# Reading a minibinder's interface with an Aha1-like protein

The surface covered by this binder combines aromatic side chains from strands and loops, the face of a helix, and the target's C-terminal tail. It belongs to an Activator of Hsp90 ATPase homologue 1/2-like C-terminal domain-containing protein from Bacillales. All structures and binding outcomes here come from computation, and none is a measurement.

Target sequence: MTSQLSNVTKIRINKPAADVFEAFVDPDKLAQFWFAGSGRLEQGRTFIWRYEEYNAEVPIYIAELVQNERIVYHWGGENGGNLVTIKLYPEQPSTTVIEVTEQGFDANANSEQLRQDMIGNKEGWTYMLTCLKGYLEFGVKLRASLVF

Starting 93-residue binder: SFIGILKAGLFKRLLELIGEAKDFPLDSPFDDIDSFATEVLKRARKAGKSEEELQRIRDSLAIAKRNLFNLYPKEEERREKFKELREAAKAAQ

Backbone model:
Amino acid sequence: MTSQLSNVTKIRINKPAADVFEAFVDPDKLAQFWFAGSGRLEQGRTFIWRYEEYNAEVPIYIAELVQNERIVYHWGGENGGNLVTIKLYPEQPSTTVIEVTEQGFDANANSEQLRQDMIGNKEGWTYMLTCLKGYLEFGVKLRASLVF
Amino acid sequence: SFIGILKAGLFKRLLELIGEAKDFPLDSPFDDIDSFATEVLKRARKAGKSEEELQRIRDSLAIAKRNLFNLYPKEEERREKFKELREAAKAAQ
Repeated sequence: MTSQLSNVTKIRINKPAADVFEAFVDPDKLAQFWFAGSGRLEQGRTFIWRYEEYNAEVPIYIAELVQNERIVYHWGGENGGNLVTIKLYPEQPSTTVIEVTEQGFDANANSEQLRQDMIGNKEGWTYMLTCLKGYLEFGVKLRASLVF
Repeated sequence: SFIGILKAGLFKRLLELIGEAKDFPLDSPFDDIDSFATEVLKRARKAGKSEEELQRIRDSLAIAKRNLFNLYPKEEERREKFKELREAAKAAQ
């Protein structure tokens, strides 16, 4: 039996859920705050996400796509790594809480590596969600500011 | 994870820089980036690279070093990861 851990990261975006959803699905919008995508997201297909500033590329598999409500995908393709669930919770007026859950971290992994992985995971989601807020609410681009 | 993907991309860029150092004896017993950087520059100079080309190589190596130190702040981890990158570059030739 393999024990798995997850991270949950949330932020409030002062935009309707439809705007937040479309920002992930439309590759032209996604590239303004995150990855450059290979195409508009569709359930059951694999897309290539690129981050040229960091020389990075990853396939992602869209396991579930529910309009304005939920996006579920795997890092690394259909049989790939961690599962990501993005849920959108509308609030009044025209405000959305976005909740990102990434699961699949091995609870039995080396404790220092696991700690670093979990901390980095929270850092990355918090950063991306902040970039999303900057883009959607203020039209600013913050997506290439991480330093390692 | 997202952070892991970005870090892997930076490592791939380091590997690309290592692979661009033609005539470098990848079988040398280097286990850190400083020793590698010294040898790369020595060989580039011997190969007649212009001062402009040498400066570009120095800048690329400085960026690669900074990224490696940021990703693996513990010396033993850095040495191990650098050795892995060197072996991967060797296998790609």

At the start, binder helix 1 sets F2 among target W34, F35, Y51, W75, G124 and M128, with I3, I5, L6 and L10 packing nearby. Each mutant is made from the running best and compared with it. Edits are always to the binder.

## Helix 1 and the aromatic surface

Q: Do G9A and N70L leave predicted binding unchanged?

A: No, it goes up. A9 packs on target A56, replacing glycine's backbone hydrogen bond to target N55. In helix 3, L70 grazes target F148 where asparagine grazed V147. Binder F2 and I3 gain target L146, while binder L10 loses its backbone bond to target Y54. Neither edit can be credited alone; both carry forward.

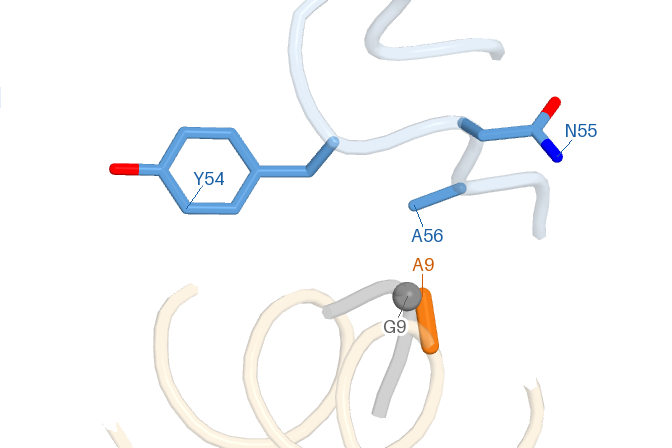
G9A beside target Y54, N55 and A56, with the old side chain gray, the new one orange and target residues blue. These views use one predicted model apiece and draw its polar contacts as dashes; only those that persist from model to model count as bonds in the text.

Q: Is the binder predicted to be worse after F2M and A9L?

A: Yes, far worse, with no reliable placement on the target. Methionine removes the ring nestled among the target's aromatics, and leucine may crowd target A56. The running best stays.

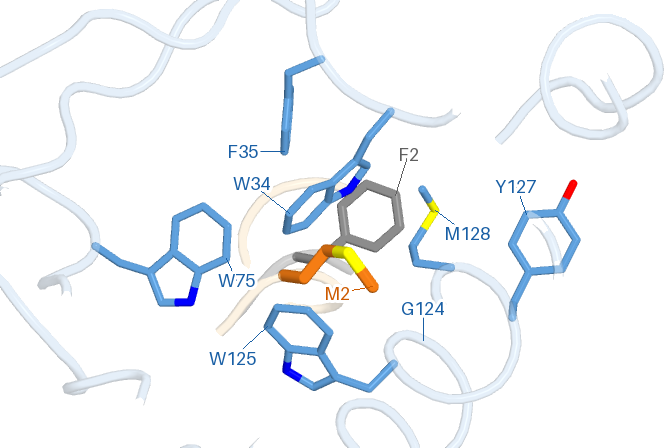
F2M with target W34, F35, W75 and Y127.

Q: Quick check on A9K and L10R: predicted gain, loss or wash?

A: A large loss, and the binding mode becomes uncertain. Long, charged side chains plausibly fit poorly where alanine met target A56 and leucine covered target Y54 and F148.

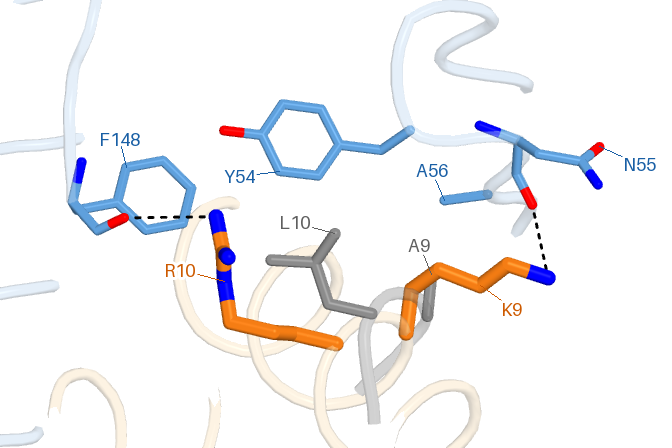
A9K and L10R near target Y54, A56 and F148.

Q: Would you call F2E with I5M a gain or a loss?

A: Seemingly a heavy loss in predicted binding, without a dependable pose. Burying glutamate among the target's aromatics is probably costly, though methionine also replaces the isoleucine against target V58 and W75.

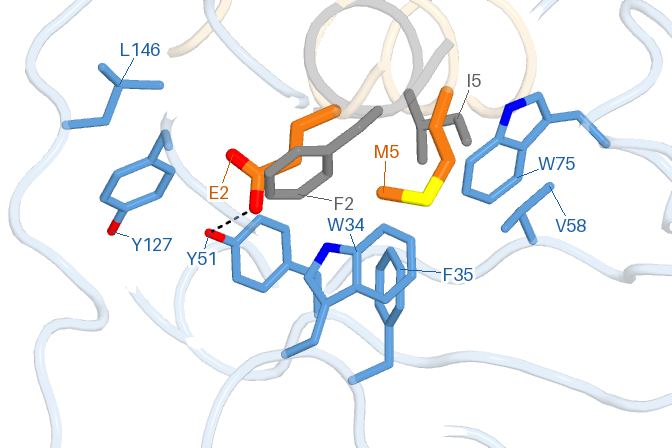
F2E and I5M among target W34, F35, V58 and W75.

Q: Do I5V and L6H leave modelled binding unchanged?

A: No, it drops sharply and no convincing complex forms. Valine shortens the side chain facing target V58 and W75. Histidine brings polarity where leucine packed on target Y51, Y54 and F148. This mutant cannot separate their effects.

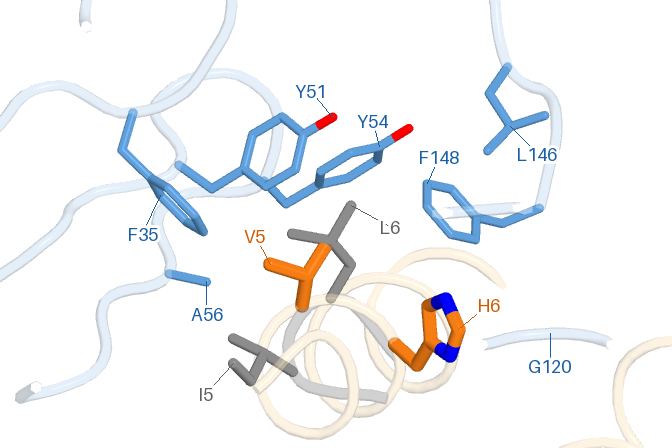
L6H and I5V near target F35, Y51, Y54 and F148.

Q: Is the binder expected to be worse after F2W and L6M?

A: Yes, it is worse, and its position is uncertain. Both edits stay hydrophobic, so shape may matter: tryptophan is bulkier than the phenylalanine beside target W34, and methionine more flexible than the leucine against target Y54.

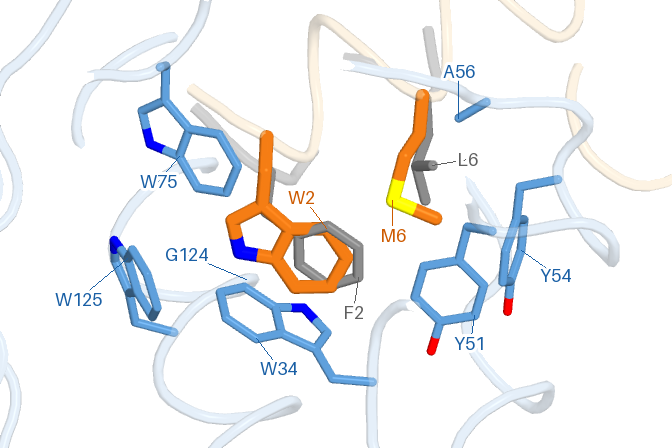
F2W and L6M among target W34, Y51, Y54 and W75.

## Helices 1 and 3 around target Y54 and the tail

Q: Quick check on I5V, L10V and L70N: predicted gain, loss or wash?

A: A large gain. V5 keeps target V58 and W75, while V10 keeps target Y54 but releases F148, as do binder L6 and K7. Where leucine only brushed the tail, N70 hydrogen-bonds to target Y54 and the L146 backbone, packs on V147, and pairs backbones with F148. Binder N67 also engages target E53 and Y54.

The starting design had N70 without this network, so the shorter valines may let helix 3 settle in. Valine's fit here also points to L6H as the likelier culprit earlier. All three edits enter the running best.

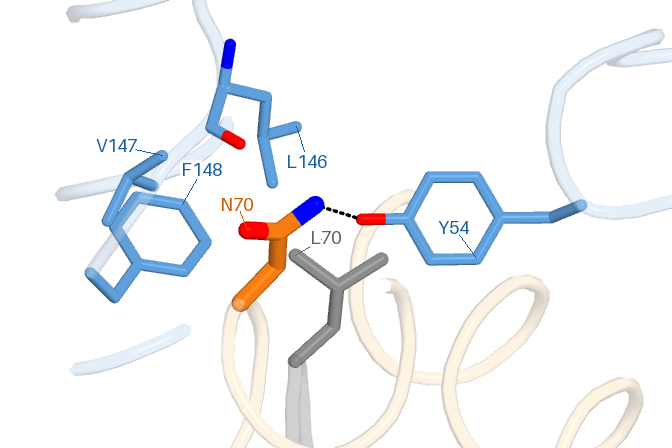
L70N with target Y54, L146, V147 and F148, the old binder overlaid on the new pose.

Q: Would you judge A9K with L71Q a gain or a loss?

A: Seemingly a major predicted loss, with no trustworthy pose. Lysine again replaces the alanine against target A56, while glutamine makes polar a helix 3 position that packed on target Y54 and F148.

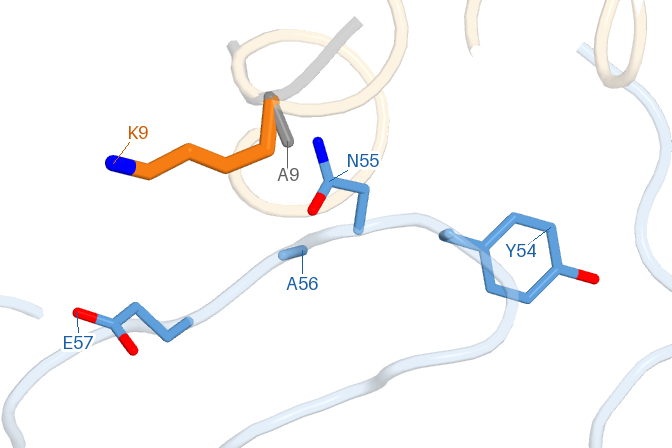
A9K beside target N55, A56 and E57.

Q: Do I63G and N67L leave computed binding unchanged?

A: No, it falls steeply, leaving the placement unresolved. Leucine cannot reproduce asparagine's hydrogen bond to the target E53 backbone. I63 only skimmed E53, but glycine may destabilize helix 3.

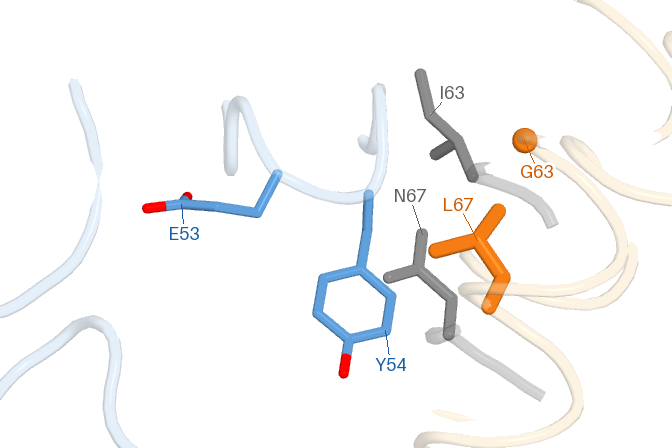
N67L and I63G near target E53 and Y54, the mutant overlaid on the earlier pose.

Q: Is the binder predicted to be worse after I3Y and L6F?

A: Yes, much worse. Y3 trades target G124 for G120 and a hydrogen bond to E123, and F6 adds target A56, L146 and F148. However, binder V10's packing and N70's hydrogen bond on target Y54 both disappear. The larger rings may disturb the fit nearby.

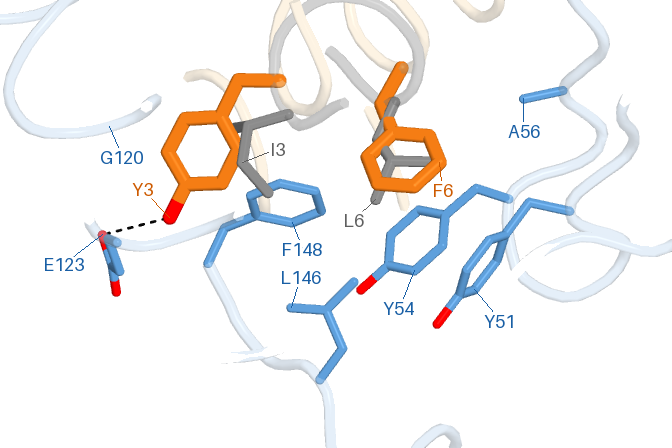
L6F and I3Y with target Y51, Y54, E123 and F148.

Q: Quick check on F2L, I63V and R66Q: predicted gain, loss or wash?

A: A large loss. L2 reaches target Y127 but gives up W75, G124 and L146. V63 still grazes target E53, whereas Q66 loses arginine's bond to that residue's backbone. Binder N70's bonds to target Y54 and L146 also go, so the cause may lie in either helix.

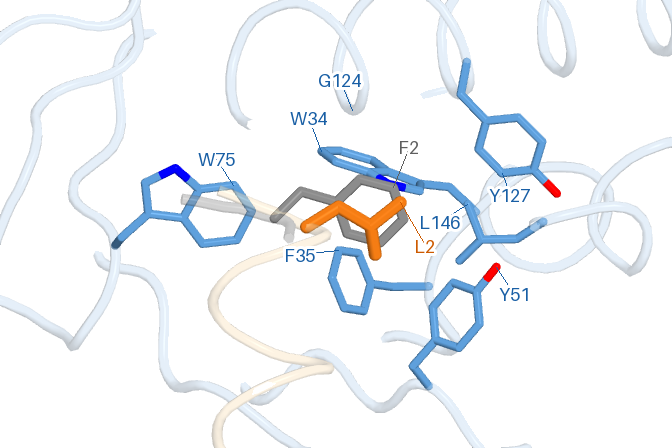
F2L among target W34, F35, W75 and Y127.

Q: Would you rate V5E with R66F a gain or a loss?

A: Seemingly a severe loss in modelled binding. E5 keeps target V58 but leaves W75, a hydrophobic neighbour likely ill suited to charge. F66 cannot bond to the target E53 backbone. The binder shifts, and its N70 loses the bond to target Y54.

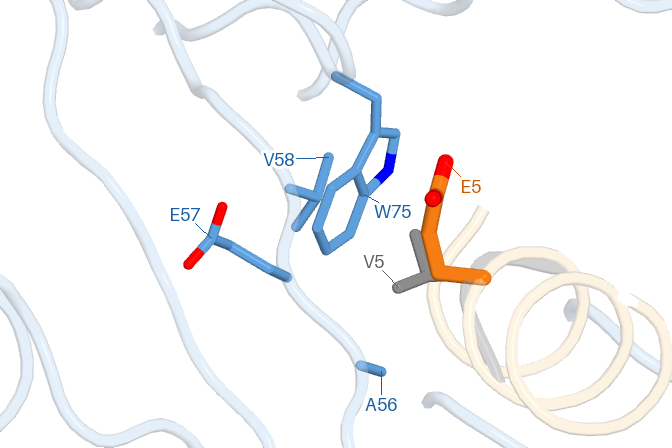
V5E near target A56, V58 and W75.

Q: Do A9V, R66D and P73G leave predicted binding unchanged?

A: No, it goes far down. V9 still packs on target A56, but D66 loses target E53, whose charge may repel it. In the loop, G73 swaps proline's packing on target F148 for a backbone bond. Binder N70 loses its bonds to target Y54 and L146.

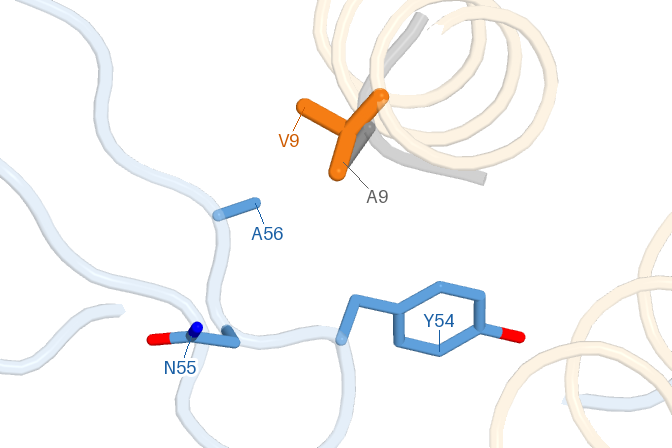
A9V beside target Y54, N55 and A56.

Q: Is the binder expected to be worse after N67D and L71A?

A: Yes, far worse. D67 stays on target Y54 but, lacking asparagine's donor group, drops the bond to the E53 backbone. A71 keeps target F148 but no longer reaches Y54. Binder N70's hydrogen bonds to the target vanish too.

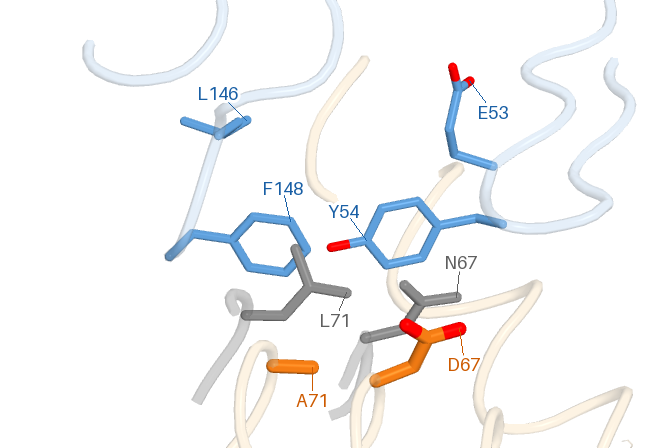
L71A and N67D with target E53, Y54 and F148.

Q: Quick check on I3V and N67D: predicted gain, loss or wash?

A: A loss. V3 keeps target F148 and trades G124 for G120. D67 again forfeits the target E53 bond, and binder N70 loses target L146 and V147. The milder drop suggests that L71A contributed to the previous one, although I3V clouds the comparison.

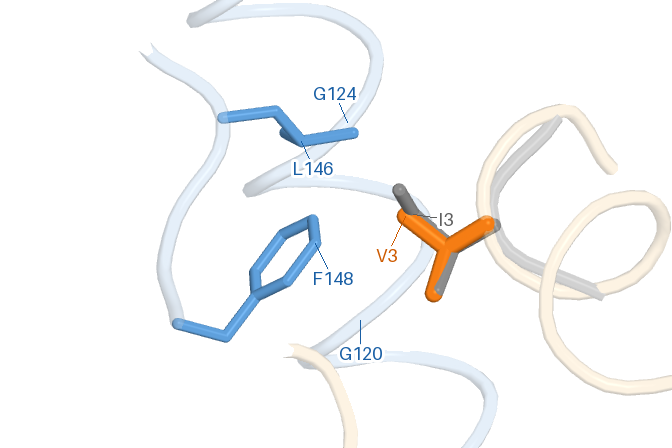
I3V near target G120, G124 and F148.

Q: Would you consider N67V with N70W a gain or a loss?

A: Seemingly a large predicted loss. V67 leaves target E53 and Y54 for F148, while W70 abandons the tail network and just brushes target Q116. Binder L71 and P73 lose packing too. Hydrophobic bulk appears a poor substitute for these amides.

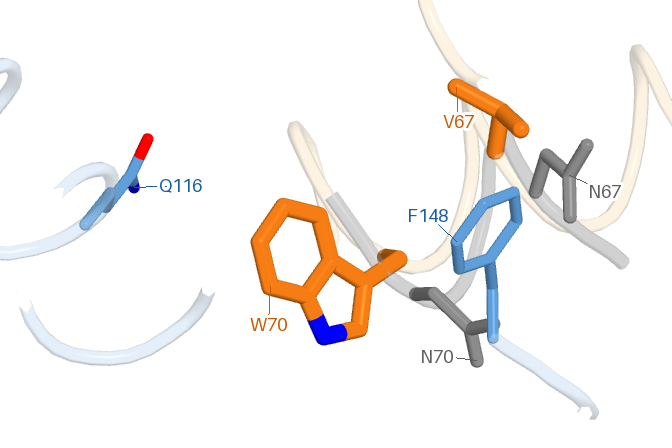
N70W and N67V with target Q116 and F148, the old binder overlaid on the new pose.

Q: Do I3L and N67H leave modelled binding unchanged?

A: No, it goes down sharply. L3 keeps target G124 and F148 and adds G120, E123 and L146. H67 preserves asparagine's contacts with target E53 and Y54. The contacts do not explain this result.

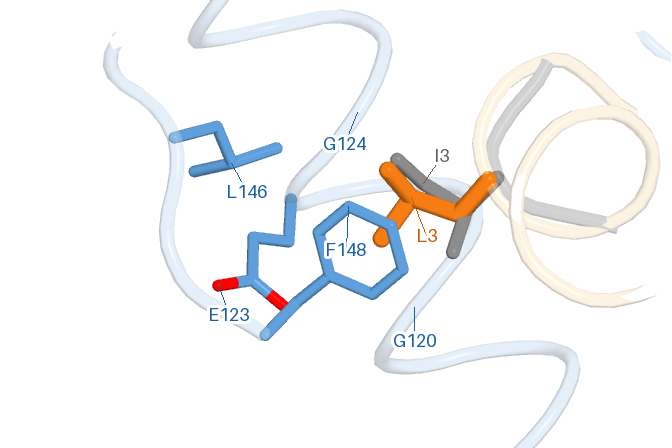
I3L with target G120, E123, G124 and F148.

## Helix 1 along target N55

Q: Is the binder predicted to be worse after A9G and R13S?

A: No, it is expected to bind better. G9 only skims target Y54, N55 and A56, where alanine packed on A56. S13 hydrogen-bonds to N55, whereas arginine had no stable partner. Binder K12 now packs on N55 and bonds to its backbone, and binder V5 gains target F35. Smaller side chains may let the helix approach this loop, though neither edit is isolated. Both are kept.

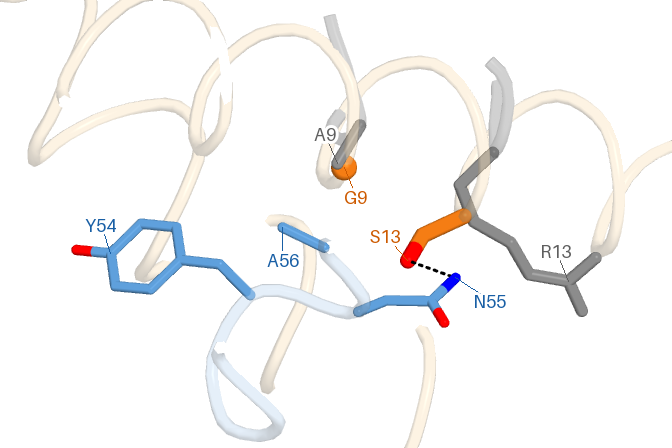
A9G and R13S beside target Y54, N55 and A56.

## What the target asks of a binder

That last mutant is the best overall, predicted to bind far better than the start, with a confidently modelled interface. Its net edits are I5V, L10V and R13S.

Final binder: SFIGVLKAGVFKSLLELIGEAKDFPLDSPFDDIDSFATEVLKRARKAGKSEEELQRIRDSLAIAKRNLFNLYPKEEERREKFKELREAAKAAQ

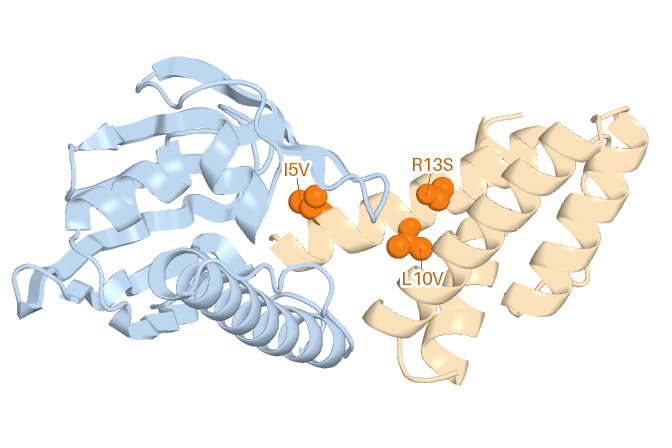
The final complex, target pale blue and binder pale orange, with side chains that differ from the start as orange spheres.

The predictions favor a hydrophobic face on binder helix 1: F2 among target W34, F35, Y51 and W75, I3 against G124 and F148, V5 against V58 and W75, and L6 and V10 on Y54. Further along, they favor a small residue at binder position 9, with K12, S13 and E16 hydrogen-bonding to target N55.

On helix 3, they favor asparagine at 67 for the target E53 backbone and at 70 for Y54 and the tail. Binder R66 is worth retaining, along with L71 on target Y54 and P73 on target F148.

Since edits came in groups, the cautions are inferences: avoid replacing binder F2, putting charge on the hydrophobic face, enlarging positions 3, 6 or 9, or swapping out N67 and N70. Extra contacts alone do not ensure better predicted binding.